Side-chain recognition between a nanobody and a DNA repair methyltransferase

Target, methylated-DNA--protein-cysteine methyltransferase from Intestinibaculum porci: MAKRLCQITYESPIGDLAIVASDQAIIQISLVQSSDFNKDENAHQLCLNCQKQLEEYFSGERETFDLPIAYEGTPFQQKVWKALQNVPYGAVTNYKELAIAVGNKRGYRAVAKALHDNPILIMIPCHRVIASNGTLSGYAAGKHAKAYLLELEGFPVEMFF

Starting nanobody: QVQLVESGGGLVQAGGSLRLSCAASGYTDNIHVVGWFRQAPGKEREGVAAMNASGRTSLYADSVKGRFTISRDKGKNTVYLQMDSLKPEDTATYYCAARDKGRDRREWAHWGQGTQVTVSS

Structure prediction before any mutation:
């Protein structure tokens, strides 16, 4: 299959986000420096729609996204990423609860690995996973970005640190 | 435009309980987070507890976990801080504060005037 993809760069409050779409879905949101390209106009329109919804999210006007997403990964990774999409804006979970939700109650390292490998930042909300003791754990985009997203969503982590 | 008024402070013996109230008025629709801070004489102001407007998330300082509970009355724009098992080191002026949506995430834009809590040994 020819690659019918588009990538744009969105200058966000947490850094430059690369948004990659196919002609049918958003497939990546990451803080990776790379060149933009446009090989499909439907993919380009999805990228633009995604950027608009992210702008609304960062302004505090949007809490949920209305965009198709698609991702590849192991069956376990996909279970973790699907379970994360059930954690709503303004809520958090922890590694233990997430491991239980995906049927591997002792799989903390495997859950952490899946969170690290999150292909679509923000829309797959791995930033909403914190340590059981209430500390910020790792995040694919770094702890600074995670704190920013949590503060935006009304989890005032900096109030206590 | 937003006014916050604390009440419920007072003098209590160690081991006792108090409930603080924070009544919000004015243009409250844009409030995202409500929190409680405290400041003892000679010390820096510190965060005690916070709750987002949806009520989905509550946070506590380690020093008050298990003793203090933040809650709200959906119908009255009032946030409460239930303080149980009070200790002399909880003695402070307690302030209610709020953040707006879409503003600087570290900026608490609205503050009450404070209510005194004194815990005797």
């Amino acid at each position: 299959m020819a690659k019918r993809l588009c990538q744009i760069t969105y200058e966000s409050p947490i850094g430059d986000l690369a948004i990659v779409a196919s002609d049918q879905a958003i497939i990546q949101i990451s803080l990776v420096q790379s060149s933009d390209f446009n090989k499909d106009e439907n993919a380009h329109q999805l990228c633009l729609n995604c950027q608009k919804q992210l702008e609304e999210y960062f302004s505090g006007e949007r809490e949920t996204f209305d965009l198709p997403i698609a991702y590849e990964g192991t069956p376990f990774q996909q279970k973790v990423w699907k379970a994360l999409q059930n954690v709503p804006y303004g809520a958090v979970t922890n590694y233990k609860e997430l491991a239980i939700a995906v049927g591997n109650k002792r799989g903390y390292r495997a859950v952490a690995k899946a969170l690290h490998d999150n292909p679509i930042l923000i829309m797959i909300p791995c930033h909403r996973v914190i340590a059981s003791n209430g500390t910020l754990s790792g995040y694919a985009a770094g702890k600074h970005a995670k704190a920013y997203l949590l503060e935006l969503e009304g989890f005032p982590v900096e109030m206590f640190f | 435009q937003v006014q916050l008024v604390e009440s419920g402070g007072g003098l209590v013996q160690a081991g006792g309980s108090l409930r603080l109230s924070c009544a919000a008025s004015g243009y409250t629709d844009n409030i995202h987070v409500v929190g409680w801070f405290r400041q003892a004489p000679g010390k820096e102001r510190e965060g005690v507890a916070a709750m987002n407007a949806s009520g989905r998330t509550s946070l506590y300082a380690d020093s008050v976990k298990g003793r203090f509970t933040i809650s709200r009355d959906k119908g009255k724009n009032t946030v409460y801080l239930q303080m149980d098992s009070l200790k002399p080191e909880d003695t402070a002026t307690y302030y209610c504060a709020a953040r707006d949506k879409g503003r600087d995430r570290r900026e608490w834009a609205h503050w009450g005037q404070g209510t005194q809590v004194t815990v005797s040994s």

The site comprised the target's C-terminal stretch from Tyr148 to Phe160, the loop from Pro88 to Ala91, and the segment from Phe58 to Glu63. Residues are numbered sequentially along each chain, without an antibody numbering scheme. All structures and outcomes described here are model predictions, untested by experiment.

In the starting design, which served as the first lead, the binder's Phe37, Ala50, Leu59, Ala61 and Trp108 covered a nonpolar patch formed by the target's Phe155, Pro156, Met159 and Phe160. The binder's His32, Asn52 and Thr57 hydrogen-bonded to target backbone, while its Arg99 and Arg106 formed salt bridges.

The predicted change in binding for L59D was a large decrease. The binder's Leu59, in CDR2, had rested on target Phe155, Pro156 and Phe160, whereas the aspartate variant found no reliable pose. Burying a carboxylate against these rings probably cost hydration with nothing in return.

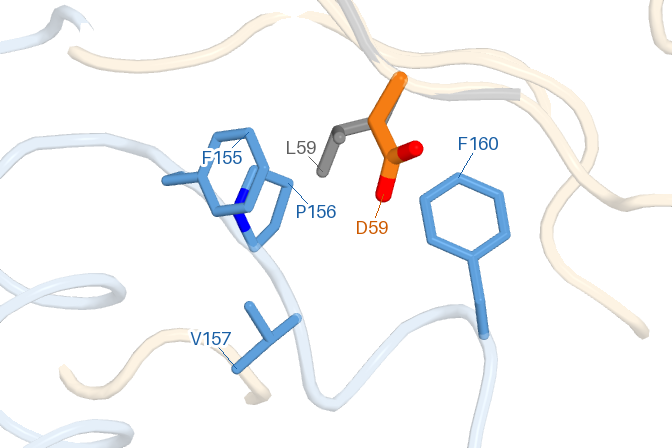
L59D overlaid on the lead's pose, with the old side chain gray, the new one orange, and target Phe155, Pro156, Val157 and Phe160 blue. Throughout, dashed lines are the polar contacts of just the one model drawn; the text goes by what most predictions agree on, which may be fewer bonds.

The binder with L59E+K101R was predicted to fall far short of the current lead. Again no dependable pose emerged. Its Lys101, in CDR3, had made no lasting contact, so the likelier cause was another acid facing the nonpolar patch, although the substitutions were not separated.

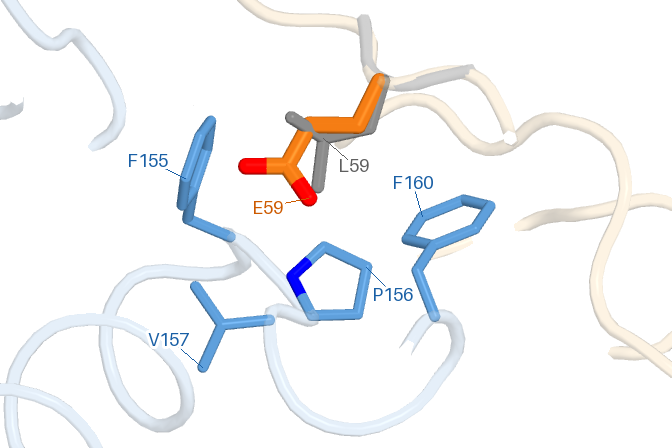
L59E overlaid on the lead's pose, beside target Phe155, Pro156 and Phe160.

The computed binding outcome for R99G+W108F, set against the current lead, was a large loss. The binder's Arg99 had paired with target Glu151, and its Trp108 had lain against target Met159. Removing the charge and shrinking the ring left the pose uncertain, and either could have been responsible.

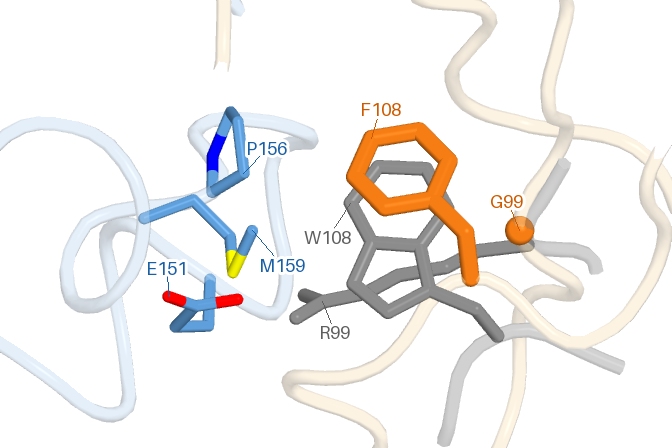
R99G+W108F with target Glu151, Pro156 and Met159.

After L59V+G102H, the binder was expected to lose affinity relative to the current lead. Its Val59 reached the same target residues as leucine, while its His102 gave up glycine's faint touch on target Ser59. These contacts did little to explain the loss.

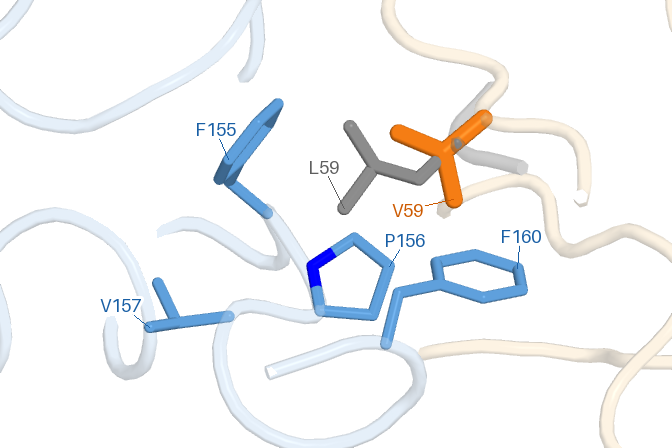
L59V beside target Phe155, Pro156 and Phe160.

For H32N+R105I, the modelled change in binding was an increase. In CDR1, Asn32 kept histidine's hydrogen bond to the backbone of target Leu152 but gave up its contacts with Glu153 and Gly154. In CDR3, Ile105 packed against target Tyr148, Glu151 and Leu152, where arginine had met only Leu152. The binder's Ala50 also exchanged target Pro156 for Phe160. Broader nonpolar packing plausibly helped, though neither substitution was tried alone. This variant became the current lead.

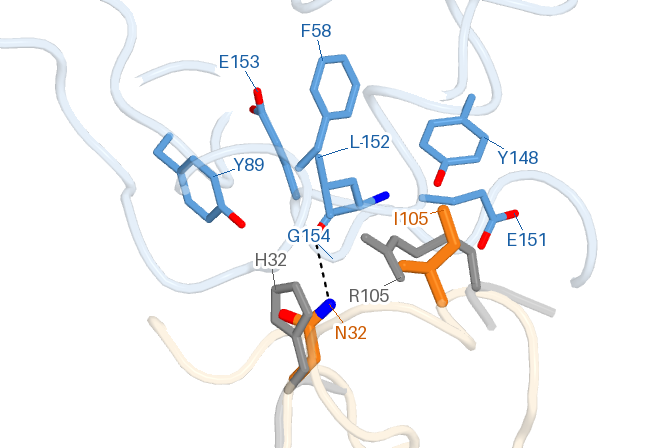
H32N+R105I among target Tyr148, Glu151, Leu152, Glu153 and Gly154.

The binder with A50I+I105W was predicted to underperform the current lead by a wide margin. Its Ala50, in CDR2, had sat against target Met159 and Phe160, and its Ile105 against the helix bearing Tyr148. With both enlarged, the model could not place the binder confidently, which suggested crowding at one or both positions.

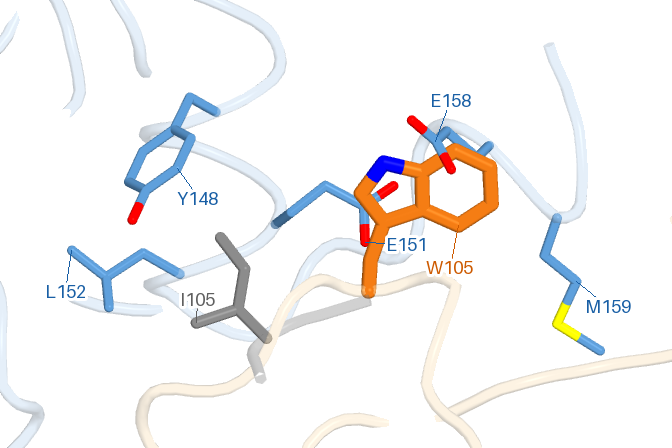
I105W overlaid on the lead's pose, near target Tyr148, Glu151 and Leu152.

Compared with the current lead, V33Y+L59V gave a large computed loss in binding. No convincing pose remained. The binder's Val33, in CDR1, had lain against target Gly154, where a tyrosine ring may not have fitted. Valine at binder position 59 had earlier kept its contacts, which cast suspicion on the tyrosine without isolating it.

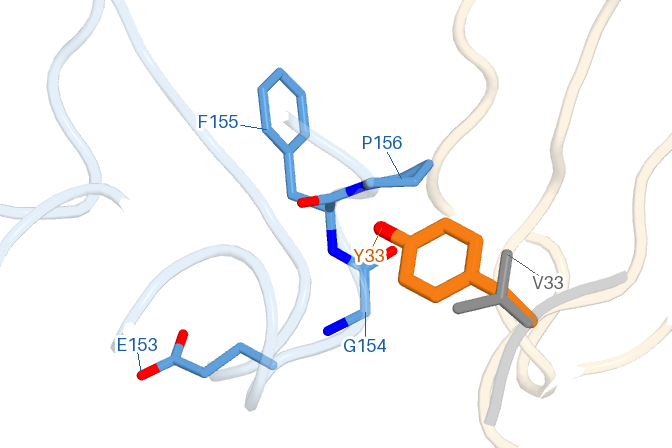
V33Y overlaid on the lead's pose, near target Glu153, Gly154, Phe155 and Pro156.

After N30R, the binder was expected to gain affinity over the current lead. Its Asn30, in CDR1, had lacked a steady partner, whereas arginine formed a salt bridge with target Glu61. The long cationic side chain apparently reached an unused charge without disturbing other contacts. The substitution was carried forward.

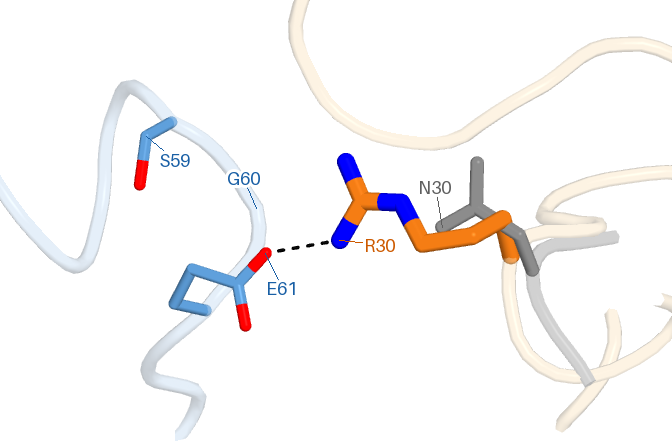
N30R beside target Ser59, Gly60 and Glu61.

The predicted effect of N52T+T57K on binding was a large decrease. In CDR2, Asn52 had hydrogen-bonded to the backbone of target Gly90 and Gly154, and Thr57 had bonded to Gly90 while touching Phe155. The variant adopted a different pose, with Thr52 against target Pro156 and Met159. Its Lys57 still bonded to Gly90 and touched more of the target, but this apparently did not replace the original arrangement.

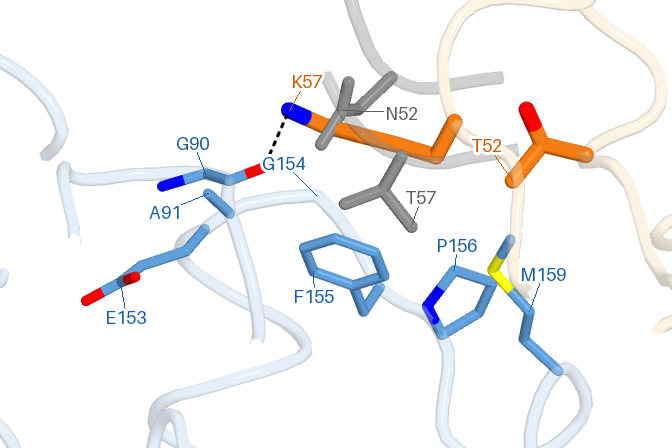
N52T+T57K with target Gly90, Gly154, Phe155, Pro156 and Met159.

The binder with T57W+G102N was modelled as binding far more weakly than the current lead. Its Trp57 kept the bond to target Gly90 and the contact with Phe155, adding Val92 and Pro156, while its Asn102 lost glycine's light contacts around target Ser59. Elsewhere, the binder's Arg30 salt bridge, Asn32 hydrogen bond and Ala50 contact with target Met159 disappeared. Added bulk at either position may have unseated these neighbours.

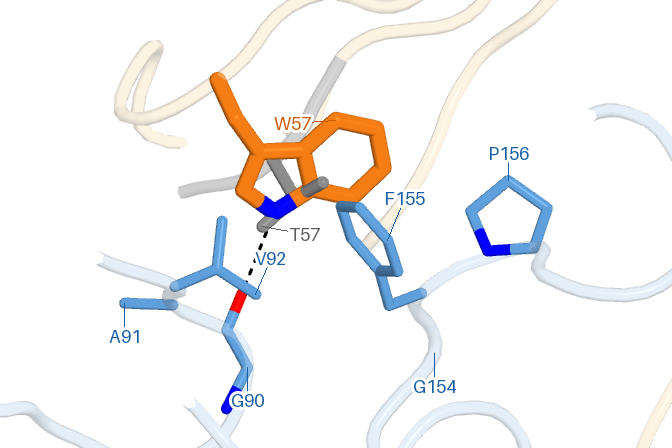
T57W beside target Gly90, Val92, Phe155 and Pro156.

The computed binding outcome for R56F+W108E was a large loss against the current lead. The binder's Arg56, in CDR2, had lain along target Pro88, Gly90 and Ala91 and hydrogen-bonded to the backbone of Tyr89. Phenylalanine cannot make that side-chain bond, and glutamate is a poor substitute for tryptophan against target Met159. Either could explain why no reliable pose was found.

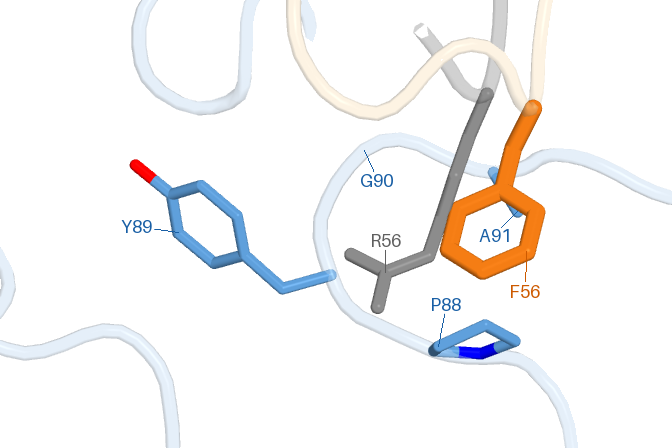
R56F beside target Pro88, Tyr89, Gly90 and Ala91.

After T57H, the binder was expected to show lower affinity than the current lead. Its His57 still touched target Phe155 but bonded to the backbone of Pro156 instead of Gly90, and the pose shifted. The binder's Asn52 also lost Gly90, its Ala50 lost Phe160, and its framework Phe37 moved from Met159 to Phe161. Every larger residue tried at binder position 57 thus accompanied a rearrangement, suggesting that compact threonine fitted best.

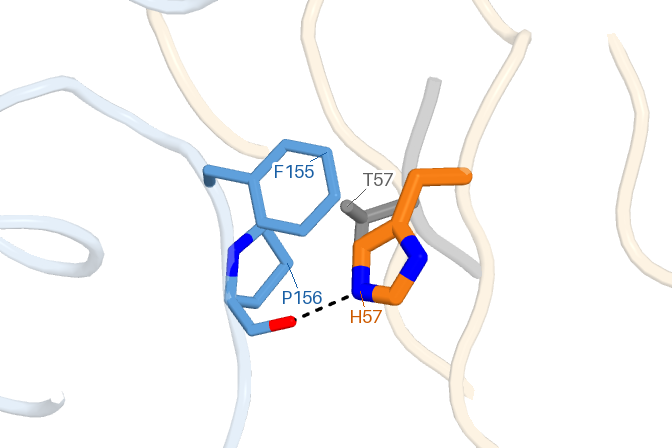
T57H near target Phe155 and Pro156, with the earlier binder overlaid on the variant's pose.

The modelled change in binding for L59F+I105G was a decrease. The binder's Phe59 retained leucine's partners, but its Gly105 only grazed target Glu151, abandoning Tyr148 and Leu152. Its Asn52 and Arg56 also lost some contacts. The missing isoleucine side chain was a plausible cause, though the phenylalanine may have contributed.

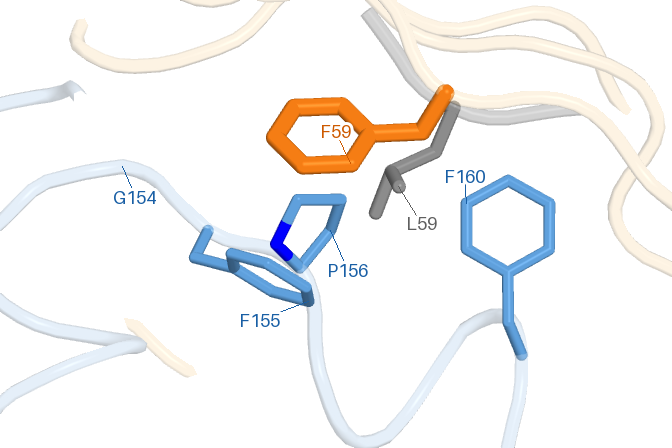
L59F beside target Phe155, Pro156 and Phe160.

The binder with A50F was predicted to trail the current lead considerably. The ring met target Pro156 and Met159, where alanine had met Met159 and Phe160. The binder's Phe37 lost Met159, its Asn52 lost the bond to Gly154, and its Arg99 switched from Glu151 to Glu158. Together with the earlier isoleucine variant, this suggested little spare room at binder position 50.

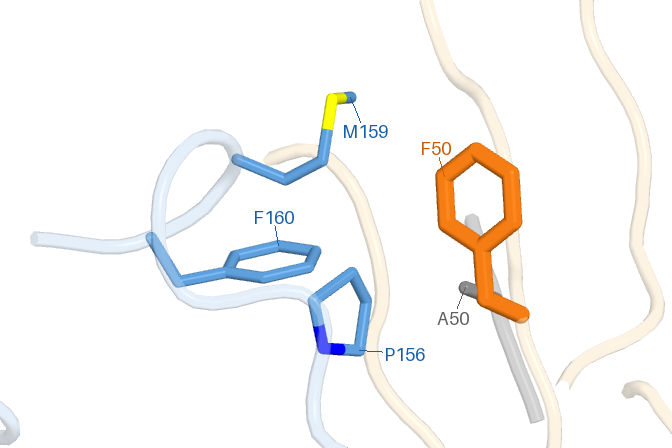
A50F against target Pro156, Met159 and Phe160.

For S54H+S58T, the computed binding outcome relative to the current lead was a gain. In CDR2, Ser54 had only brushed target Tyr89 and Gly90, whereas His54 packed against Tyr89 and Glu63 and hydrogen-bonded to the latter. Neither serine nor threonine at binder position 58 held a contact, so the polar ring was the likelier contributor, though it was not isolated. Both substitutions entered the current lead.

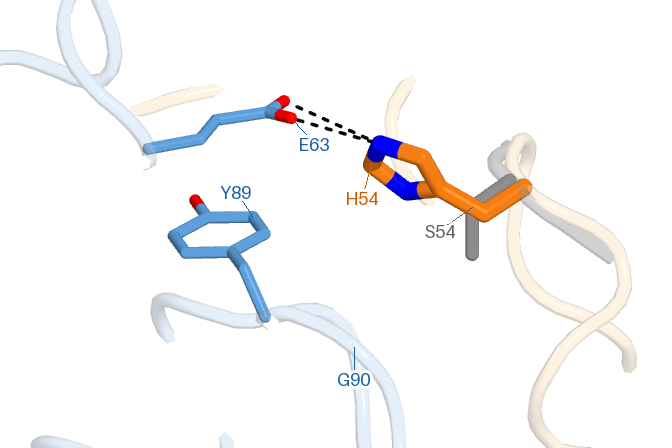
S54H beside target Glu63, Tyr89 and Gly90.

After R106F, the binder's expected affinity was about level with that of the current lead. In CDR3, arginine's salt bridge with target Glu158 gave way to ring packing against Tyr148, Glu151 and Glu158. The two kinds of interaction seemed roughly to balance, and arginine was retained.

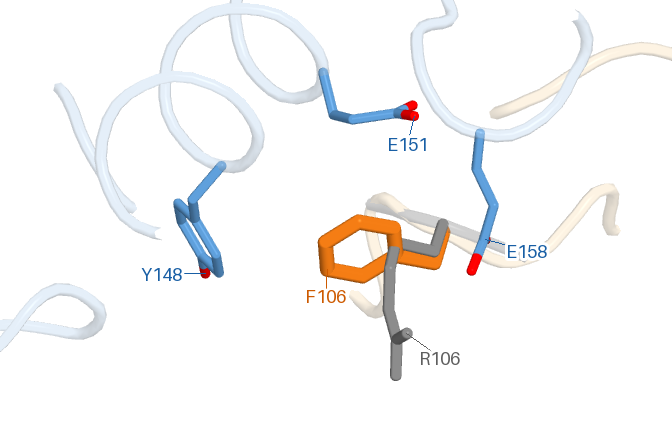
R106F beside target Tyr148, Glu151 and Glu158.

The predicted change in binding for N32A+I105E was a large decrease. The binder's Ala32 lost the hydrogen bond to target Leu152, its Glu105 held none of isoleucine's contacts, and its Arg30 parted from target Glu61. Repulsion from target Glu151 may have compounded the lost packing, but the two substitutions could not be disentangled.

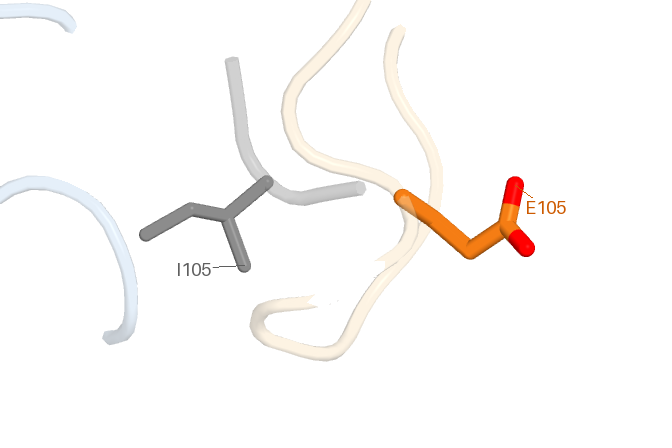
I105E, with the earlier binder overlaid on the variant's pose and no target residue near enough to draw.

The best design overall carried N30R+H32N+S54H+S58T+R105I. It had a confidently modelled interface and was predicted to bind far better than the starting nanobody.

Final sequence: QVQLVESGGGLVQAGGSLRLSCAASGYTDRINVVGWFRQAPGKEREGVAAMNAHGRTTLYADSVKGRFTISRDKGKNTVYLQMDSLKPEDTATYYCAARDKGRDIREWAHWGQGTQVTVSS

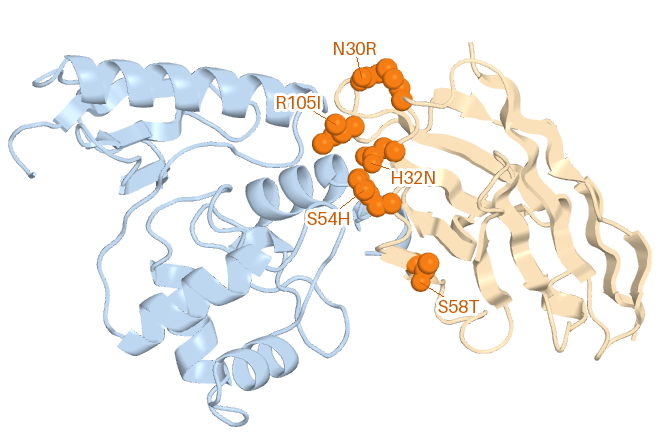
The final complex, with the target pale blue, the binder pale orange, and side chains that differ from the start as orange spheres.

For this target, the predictions favored a closely fitted nonpolar centre. The binder's Leu59 covered target Phe155, Pro156 and Phe160, a small Ala50 left room for Met159 and Phe160, and Phe37 and Trp108 flanked Met159. A medium aliphatic side chain at binder position 105 suited target Tyr148 and Leu152. Around this centre, the favored designs kept Val33 against the target and used Asn32, Asn52, Arg56 and Thr57 to hydrogen-bond to its backbone. They met the target's glutamates with cationic or polar groups: Arg30 for Glu61, His54 for Glu63 and Arg99 for Glu151. Binder position 106, facing target Glu158, accepted either arginine or phenylalanine.

The predictions disfavored an acid at binder position 59 and larger residues at 50 and 57. On the weaker evidence of paired substitutions, they also argued against acids at 105 and 108, large rings at 33 and 105, replacing Gly102, and removing the side chains that supplied hydrogen bonds or the salt bridge to target Glu151.